Redesigning a minibinder against a Thermoflavifilum DUF2480 family protein

The target was a DUF2480 family protein from Thermoflavifilum, or possibly one domain of it: MEEIVNRIAQSGLVTIDLADYIPSPDEIAILDIKDYLFQGLILREKDYRQALEQQDWSAFQNRYAGITCSADAIIPLWAYMLPVKYLQTIAREIYHGDFATVRLQVALDRIQALPVENFQGQRVLVKGCGDEQIPPPLYLAITRKLLPHVKSLMYGEACSHIPIYKQK

The starting minibinder was: QDEERRARSTEAERYREKVIKFLRRKLANLIKELKSVGKSEGGVSEESRKERNDNAARRIRKLIALLIEVMREGMQ

Predicted starting complex, target first:
């Protein structure tokens, strides 16, 4: 955040790299209900409650937690509710989803929280080239976020870009 | 109270019924898959076709055993 703001203050063209909003893998921890299933298919309530109660939750400390089930099984909805009481006080945030889903949702939340005052009236370039695979939803989110505030919005590179929006 | 125990028993029974229905559907899909592989499939070796058949048969046997257990015991 501070580094992005500093670049804005020093240039006539503001550049955004969406990779900066994607959390690193070590910021995320997944609780997969599959790990508690009898024969990989059946949830036994007493066993599940005991396992959660006896579990070491330190792996979730200060991480984005995901609760999911990767097994092709019928999971009662209350099974998603039970881990929350253990995670509520230690996790940074709690989501429904696997690793990829949580990673995307955190990035979307970070874009939504972006302070826009430093983009007001600016010409903004959203980088299109890079080594990372940036999910399409982030491009939509940044566009929606900035469109009301910027003089112009472009996609690509400084030397080769596609205009998206220009204020009259 | 007896209402609370009865309510928890009803929820466990509802879950059991969903599991039985799910396992039956899963079994039906595997049987259909096994019949499809057994009929024809161009460009696939005989060894590959046999391996898929054996895998599907193993999964079917596992599902049948689990379905019988669930139906007999009312698992919770």
């Amino acid at each position: 955040m501070e580094e992005i703001v500093n670049r804005i203050a020093q240039s006539g063209l503001v550049t955004i790299d969406l990779a900066d909003y994607i959390p690193s893998p070590d910021e995320i921890a997944i609780l997969d209900i599959k790990d508690y299933l009898f024969q990989g298919l059946i949830l036994r309530e007493k066993d599940y409650r005991q396992a959660l109660e006896q579990q070491d939750w330190s792996a979730f400390q200060n991480r984005y937690a995901g609760i999911t089930c990767s097994a092709d099984a019928i999971i009662p909805l209350w099974a998603y509710m039970l881990p929350v009481k253990y995670l509520q006080t230690i996790a940074r945030e709690i989501y429904h989803g696997d690793f990829a889903t949580v990673r995307l949702q955190v990035a979307l939340d970070r874009i939504q929280a972006l302070p826009v005052e430093n983009f007001q009236g600016q010409r903004v370039l959203v980088k299109g080239c890079g080594d990372e695979q940036i999910p399409p939803p982030l491009y939509l989110a940044i566009t929606r976020k900035l469109l009301p505030h910027v003089k112009s919005l472009m996609y690509g590179e400084a030397c080769s870009h596609i205009p998206i929006y220009k204020q009259k | 109270q007896d209402e609370e125990r009865r309510a928890r028993s009803t929820e466990a029974e509802r879950y059991r019924e969903k599991v039985i229905k799910f396992l039956r559907r899963k079994l039906a899909n595997l049987i259909k898959e096994l019949k499809s592989v057994g009929k024809s499939e161009g460009g696939v070796s005989e060894e590959s076709r046999k391996e898929r058949n054996d895998n599907a048969a193993r999964r079917i046997r596992k599902l049948i055993a689990l379905l019988i257990e669930v139906m007999r015991e009312g698992m919770q």

All structures and changes in binding described here were computed, and none was measured in the lab.

Step 1. With F22H and N29R, both in the binder's first helix, the target was predicted to be held more tightly. Phe22 had rested against the target loop formed by Asp72, Ala73 and Ile74. His22 stayed against Asp72 and Ile74 and added hydrogen bonds to the side chain and backbone of Asp72, which a phenyl ring cannot offer. Arg29 formed a salt bridge with the same aspartate, where Asn29 had had no lasting partner. This partly polar loop seemed to welcome polar partners, though either swap could have supplied the gain. Both entered the baseline.

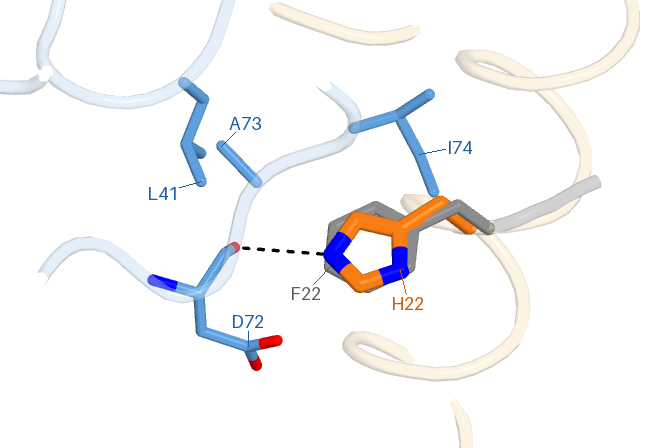
F22H beside target Leu41, Asp72, Ala73 and Ile74, with the old side chain in gray, the new one in orange and the target's residues in blue. In every panel, a dashed line is a polar contact in that particular model; only those that persist from model to model count as bonds in the text.

Step 2. Y15F and L23H, also in the first helix, were computed to be strongly unfavorable for binding. Tyr15 had hydrogen-bonded to the backbone of target Leu43 and Ile74 while lying against Ile74 and Pro76, and Leu23 had grazed target Leu41 and Ile42. The variant could not be placed reliably on the target, so its contacts were unknown. Losing the tyrosine hydroxyl was a plausible cause, as was putting a polar histidine beside hydrophobic residues. Neither swap was kept.

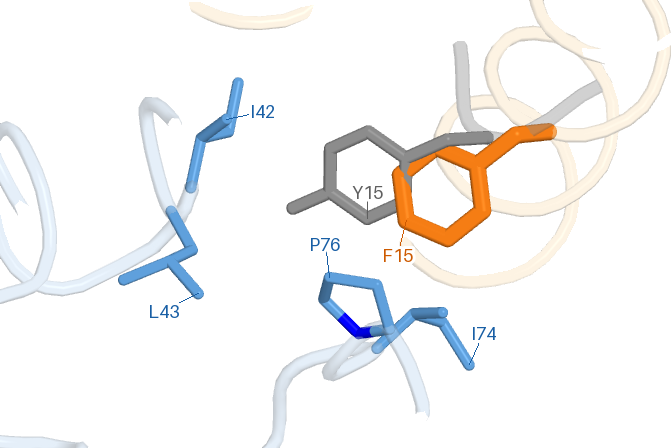
Y15F with target Ile42, Leu43, Ile74 and Pro76.

Step 3. The K18F and H22L variant was expected to bind far more weakly than the baseline, and was dropped. In the first helix, Lys18 had only brushed target Ile74, whereas His22 had hydrogen-bonded to target Asp72. A leucine side chain cannot make such bonds, but neither could the phenylalanine of the starting design, so the loss of a flat ring or the new bulk at position 18 may also have mattered. No trustworthy arrangement of the complex emerged to settle it.

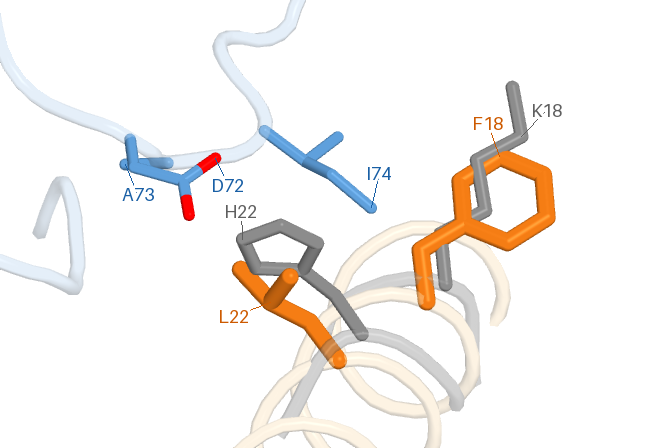
H22L and K18F with target Asp72, Ala73 and Ile74.

Step 4. For the R29K and E73Q variant, predicted affinity held about steady. Lys29 did not maintain the arginine's salt bridge to target Asp72, and Gln73, in the second helix, merely skimmed target Arg44, with which the glutamate had paired. Both bridges therefore looked dispensable, as charge pairs competing with water often are, which pointed to His22 as the likelier source of the gain in step 1. The baseline stayed unchanged.

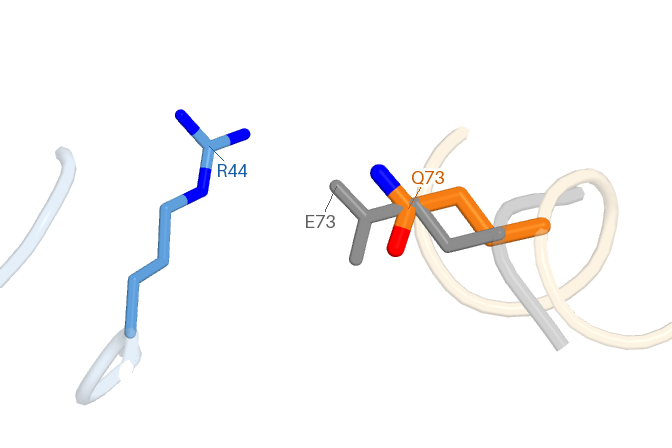
E73Q with target Arg44.

Step 5. Once A12H and L66V were introduced, the modelled hold on the target tightened. Ala12, in the first helix, had made no stable contact, but the longer histidine reached a hydrogen bond with Glu45 on a target helix. In the second helix, Val66 met the same target loop residues as the leucine had: Phe38, Gln39, Leu41 and Ile42. Binder Lys62 settled against Gln39, while binder Val19 left Ile42. The new bond, a closer fit around the smaller valine, or both may have helped, and the pair was carried forward.

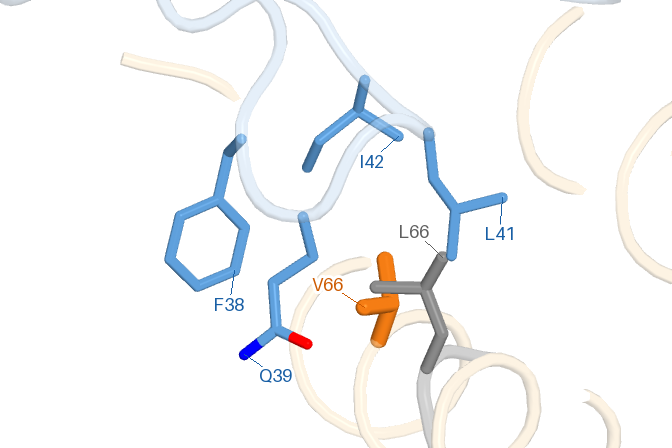
L66V with target Phe38, Gln39, Leu41 and Ile42.

Step 6. Together, E11L, Y15D, K62R and L63I were predicted to be unfavorable for binding. Asp15 gave up the tyrosine's backbone hydrogen bonds and packing, leaving only glancing contact with target Pro76 and Trp78, and Leu11 lost the glutamate's faint touch on Trp78. Binder Arg8 and His12 also let go of target Glu45. In the second helix, Arg62 and Ile63 both gained packing against target Leu41, apparently too little to offset the losses along the first. The set was discarded.

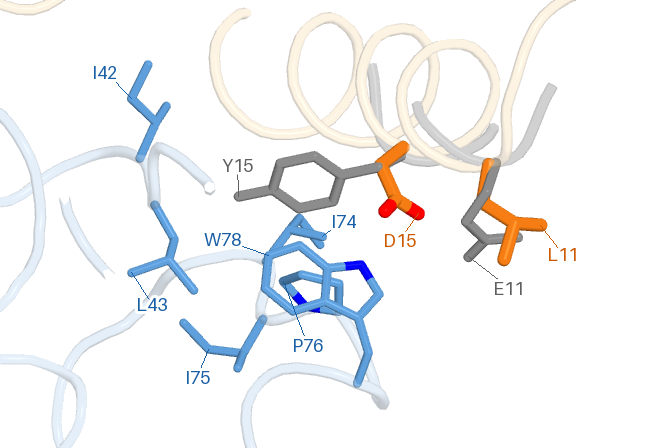
Y15D and E11L with target Ile42, Leu43, Ile74, Pro76 and Trp78.

Step 7. Compared with the baseline, the variant carrying R8Q, E11F, K62M and V66F was expected to bind much more weakly. Gln8 lost the arginine's salt bridge to target Glu45, though it also removed a positive charge from near target Arg49. Phe11 found no partner, and Met62 lost the lysine's contact with target Gln39. Phe66 touched the same residues as valine, and binder Tyr15 and Val19 gained some packing, but binder Lys26 and Glu69 parted from target Leu41 and Arg44, respectively. The larger ring may have shifted the fit, although its effect was not isolated. None of these swaps was retained.

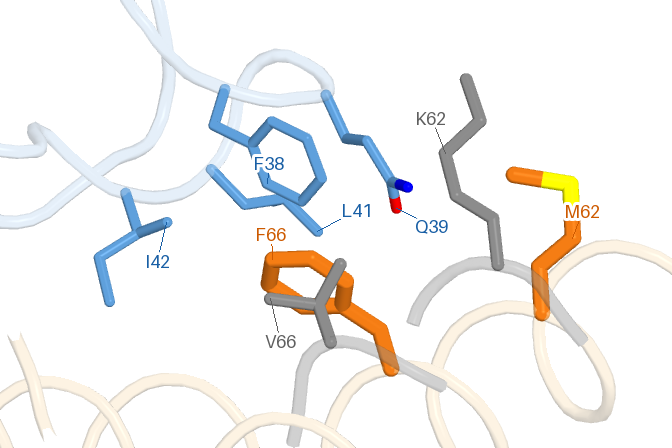
V66F and K62M with target Phe38, Gln39, Leu41 and Ile42.

Step 8. For the combination of E13D, D54R, A56L and E69M, computed affinity improved, making this the new baseline. Only position 69, in the second helix, touched the target: the glutamate's salt bridge to target Arg44 gave way to methionine lying against target Phe38. A flexible, sulfur-bearing side chain suits an aromatic neighbor and is cheaper to take out of water than a carboxylate. That was the most visible explanation, but the other swaps could have acted indirectly through the binder's helices.

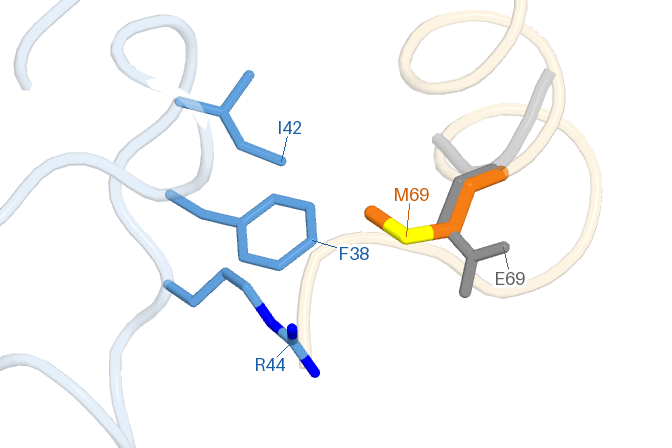
E69M with target Phe38, Ile42 and Arg44.

Step 9. With H22F, L23F, K26R and K62N in place, the target was predicted to be held far more weakly. Phe22 still covered the target's Asp72 loop but lacked the histidine's hydrogen bonds. Arg26 formed a salt bridge to Asp72 while giving up the lysine's packing on target Leu41, and binder Arg29 lost its own bridge. The short Asn62 scarcely reached target Gln39, whose backbone Lys62 had hydrogen-bonded. Phe23 spread across target Leu41 and Ile42, but the extra hydrophobic contact seemed a poor exchange for these polar bonds. The baseline stood.

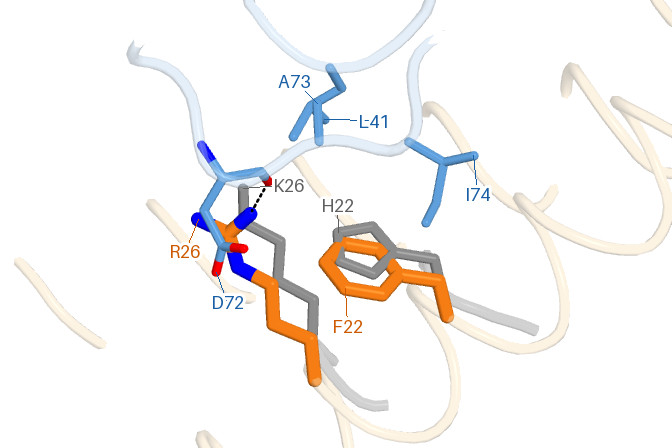
H22F and K26R with target Leu41, Asp72, Ala73 and Ile74.

Step 10. N53I and K62R, both in the second helix, were roughly neutral for predicted binding and were not taken up. Position 53 had no lasting target contact with either side chain. Arg62 still lay against target Gln39 but lacked the lysine's hydrogen bond to its backbone. This suggested that a long, positive side chain lying there mattered more than that particular bond.

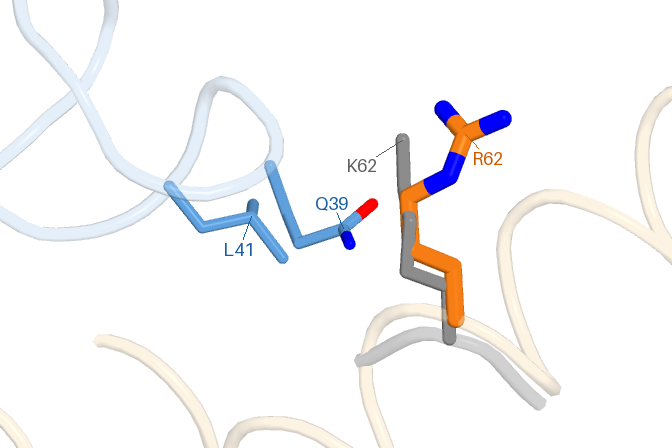
K62R with target Gln39 and Leu41.

Step 11. The Y15D and K26R variant was expected to bind far more weakly than the baseline, and was set aside. Asp15 again only grazed target Pro76 and Trp78, abandoning the tyrosine's bonds to the backbone of target Leu43 and Ile74 along with its ring packing. Arg26 gained a salt bridge to target Asp72, but both it and binder Leu23 came off target Leu41. Given steps 2 and 6, losing Tyr15 was the leading suspect, although Arg26 had also featured in the decline at step 9.

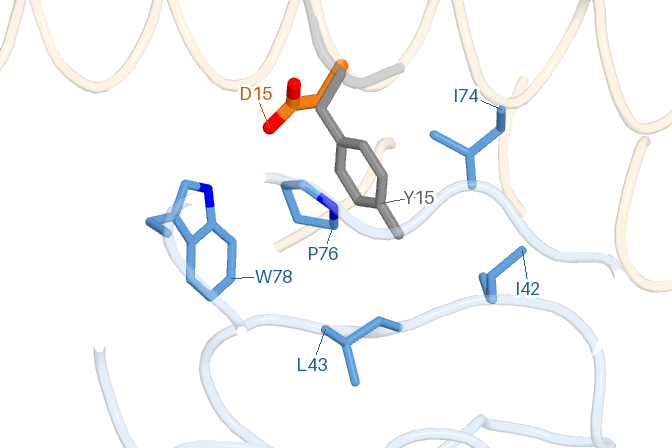
Y15D with target Ile42, Leu43, Ile74, Pro76 and Trp78.

Step 12. For V19L with K62E, modelled affinity declined sharply. Val19, one helical turn from Tyr15, had touched target Ile74, whereas Leu19 leaned on target Ile42. Glu62 reversed the charge and largely withdrew from target Gln39. Although unaltered, binder Tyr15 lost its hydrogen bonds to the target backbone, and binder His12 lost its bond to target Glu45. Either swap might have nudged the first helix out of register, and neither was kept.

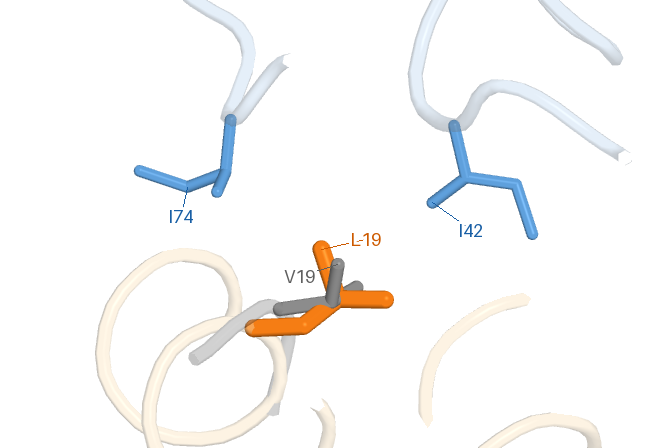
V19L with target Ile42 and Ile74.

Step 13. With R29I and Q76S, the target was predicted to be held about as tightly as before, and the baseline did not change. Ile29 gave up the salt bridge to target Asp72 at no evident cost, echoing step 4. At the binder's C-terminus, Gln76 had lightly touched target Arg44 and Lys46, and Ser76 was similarly loose beside target Glu45 and Lys46, so there was probably little to lose.

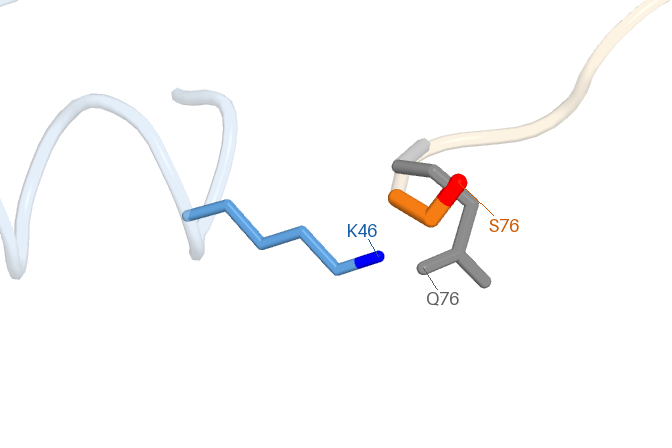
Q76S with target Lys46.

Step 14. K21P, S36A, E47G and M75I were together computed to be favorable for binding, and joined the baseline. In the binder's tail, Met75 had rested on target Ile42; Ile75 kept that contact and added one with target Arg44, while the backbone of binder Gln76 hydrogen-bonded to that of target Glu45. The stiffer, branched isoleucine may have steadied the tail. The other positions lay in helices and had no stable target contact. Proline and glycine usually weaken helices, and the contacts gave no reason to credit them.

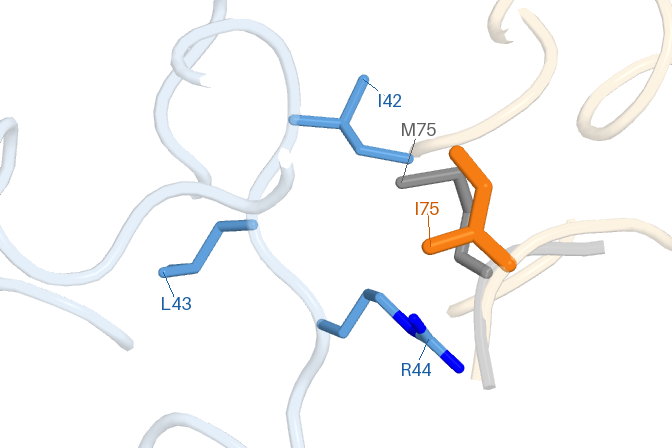
M75I with target Ile42, Leu43 and Arg44.

Step 15. The H22E and L23I variant was expected to bind more weakly than the baseline. Glu22 still touched target Ile74, but put a negative charge next to target Asp72, where histidine had made hydrogen bonds, so repulsion was a likely contributor. Ile23 lost the leucine's contact with target Leu41. Binder Lys18 and Val19 picked up some packing, while binder Val66 slipped off target Ile42 and binder Ile75 off target Arg44. The swaps were left behind.

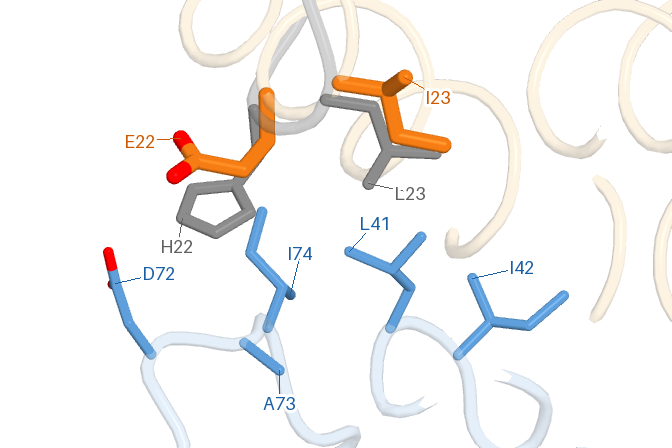
H22E and L23I with target Leu41, Ile42, Asp72, Ala73 and Ile74.

Step 16. For the H12Q and V66L variant, predicted affinity declined, and the baseline was retained. Gln12 hardly reached target Glu45, the histidine's hydrogen-bond partner. Leu66 touched target Phe38 in place of Gln39, binder Lys62 stopped packing against Gln39, and binder His22 and Lys26 lost hydrogen bonding to the side chain and backbone of target Asp72, respectively. This mirrored step 5 and supported His12 and Val66 as a pair, again without separating them.

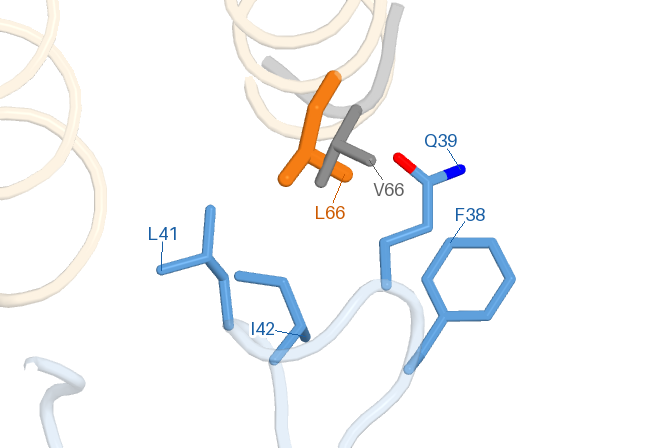
V66L with target Phe38, Gln39, Leu41 and Ile42.

The best design came from step 14 and combined the swaps of steps 1, 5, 8 and 14. Its interface was modelled with confidence, and it was predicted to bind far better than the starting design. Its sequence was: QDEERRARSTEHDRYREKVIPHLRRKLARLIKELKAVGKSEGGVSEGSRKERNRNLARRIRKLIAVLIMVMREGIQ

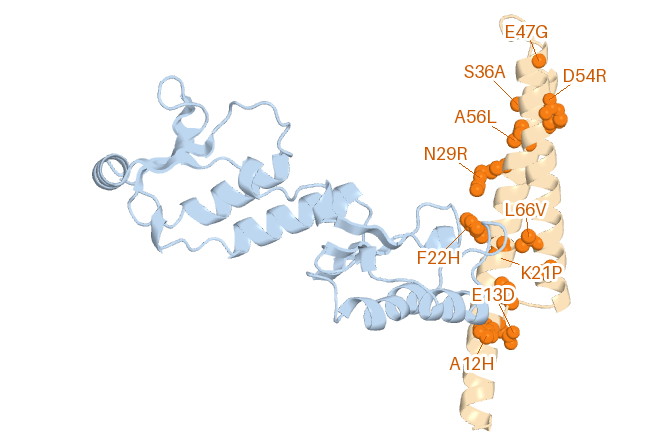
The whole final complex, with the target in pale blue, the binder in pale orange and the side chains that differ from the start as orange spheres.

The predictions favored a binder that combined close packing with well-placed hydrogen bonds on the target loops around Leu41 and Asp72. On the binder's first helix, that meant tyrosine at 15 to bond with the backbone of target Leu43 and Ile74, histidine at 22 and lysine at 26 for target Asp72, and Arg8 and His12 facing target Glu45. Against the target stretch from Phe38 to Ile42, they favored moderately sized nonpolar side chains (binder Leu23, Leu63, Val66, Met69 and Ile75) and a long, positive one at 62. Salt bridges from binder positions 29, 69 and 73 appeared expendable. Because the swaps always came in groups, each preference remained an inference, but the predictions argued against replacing Tyr15, placing acidic residues at 15, 22 or 62, and adding bulk at 19, 23 or 66.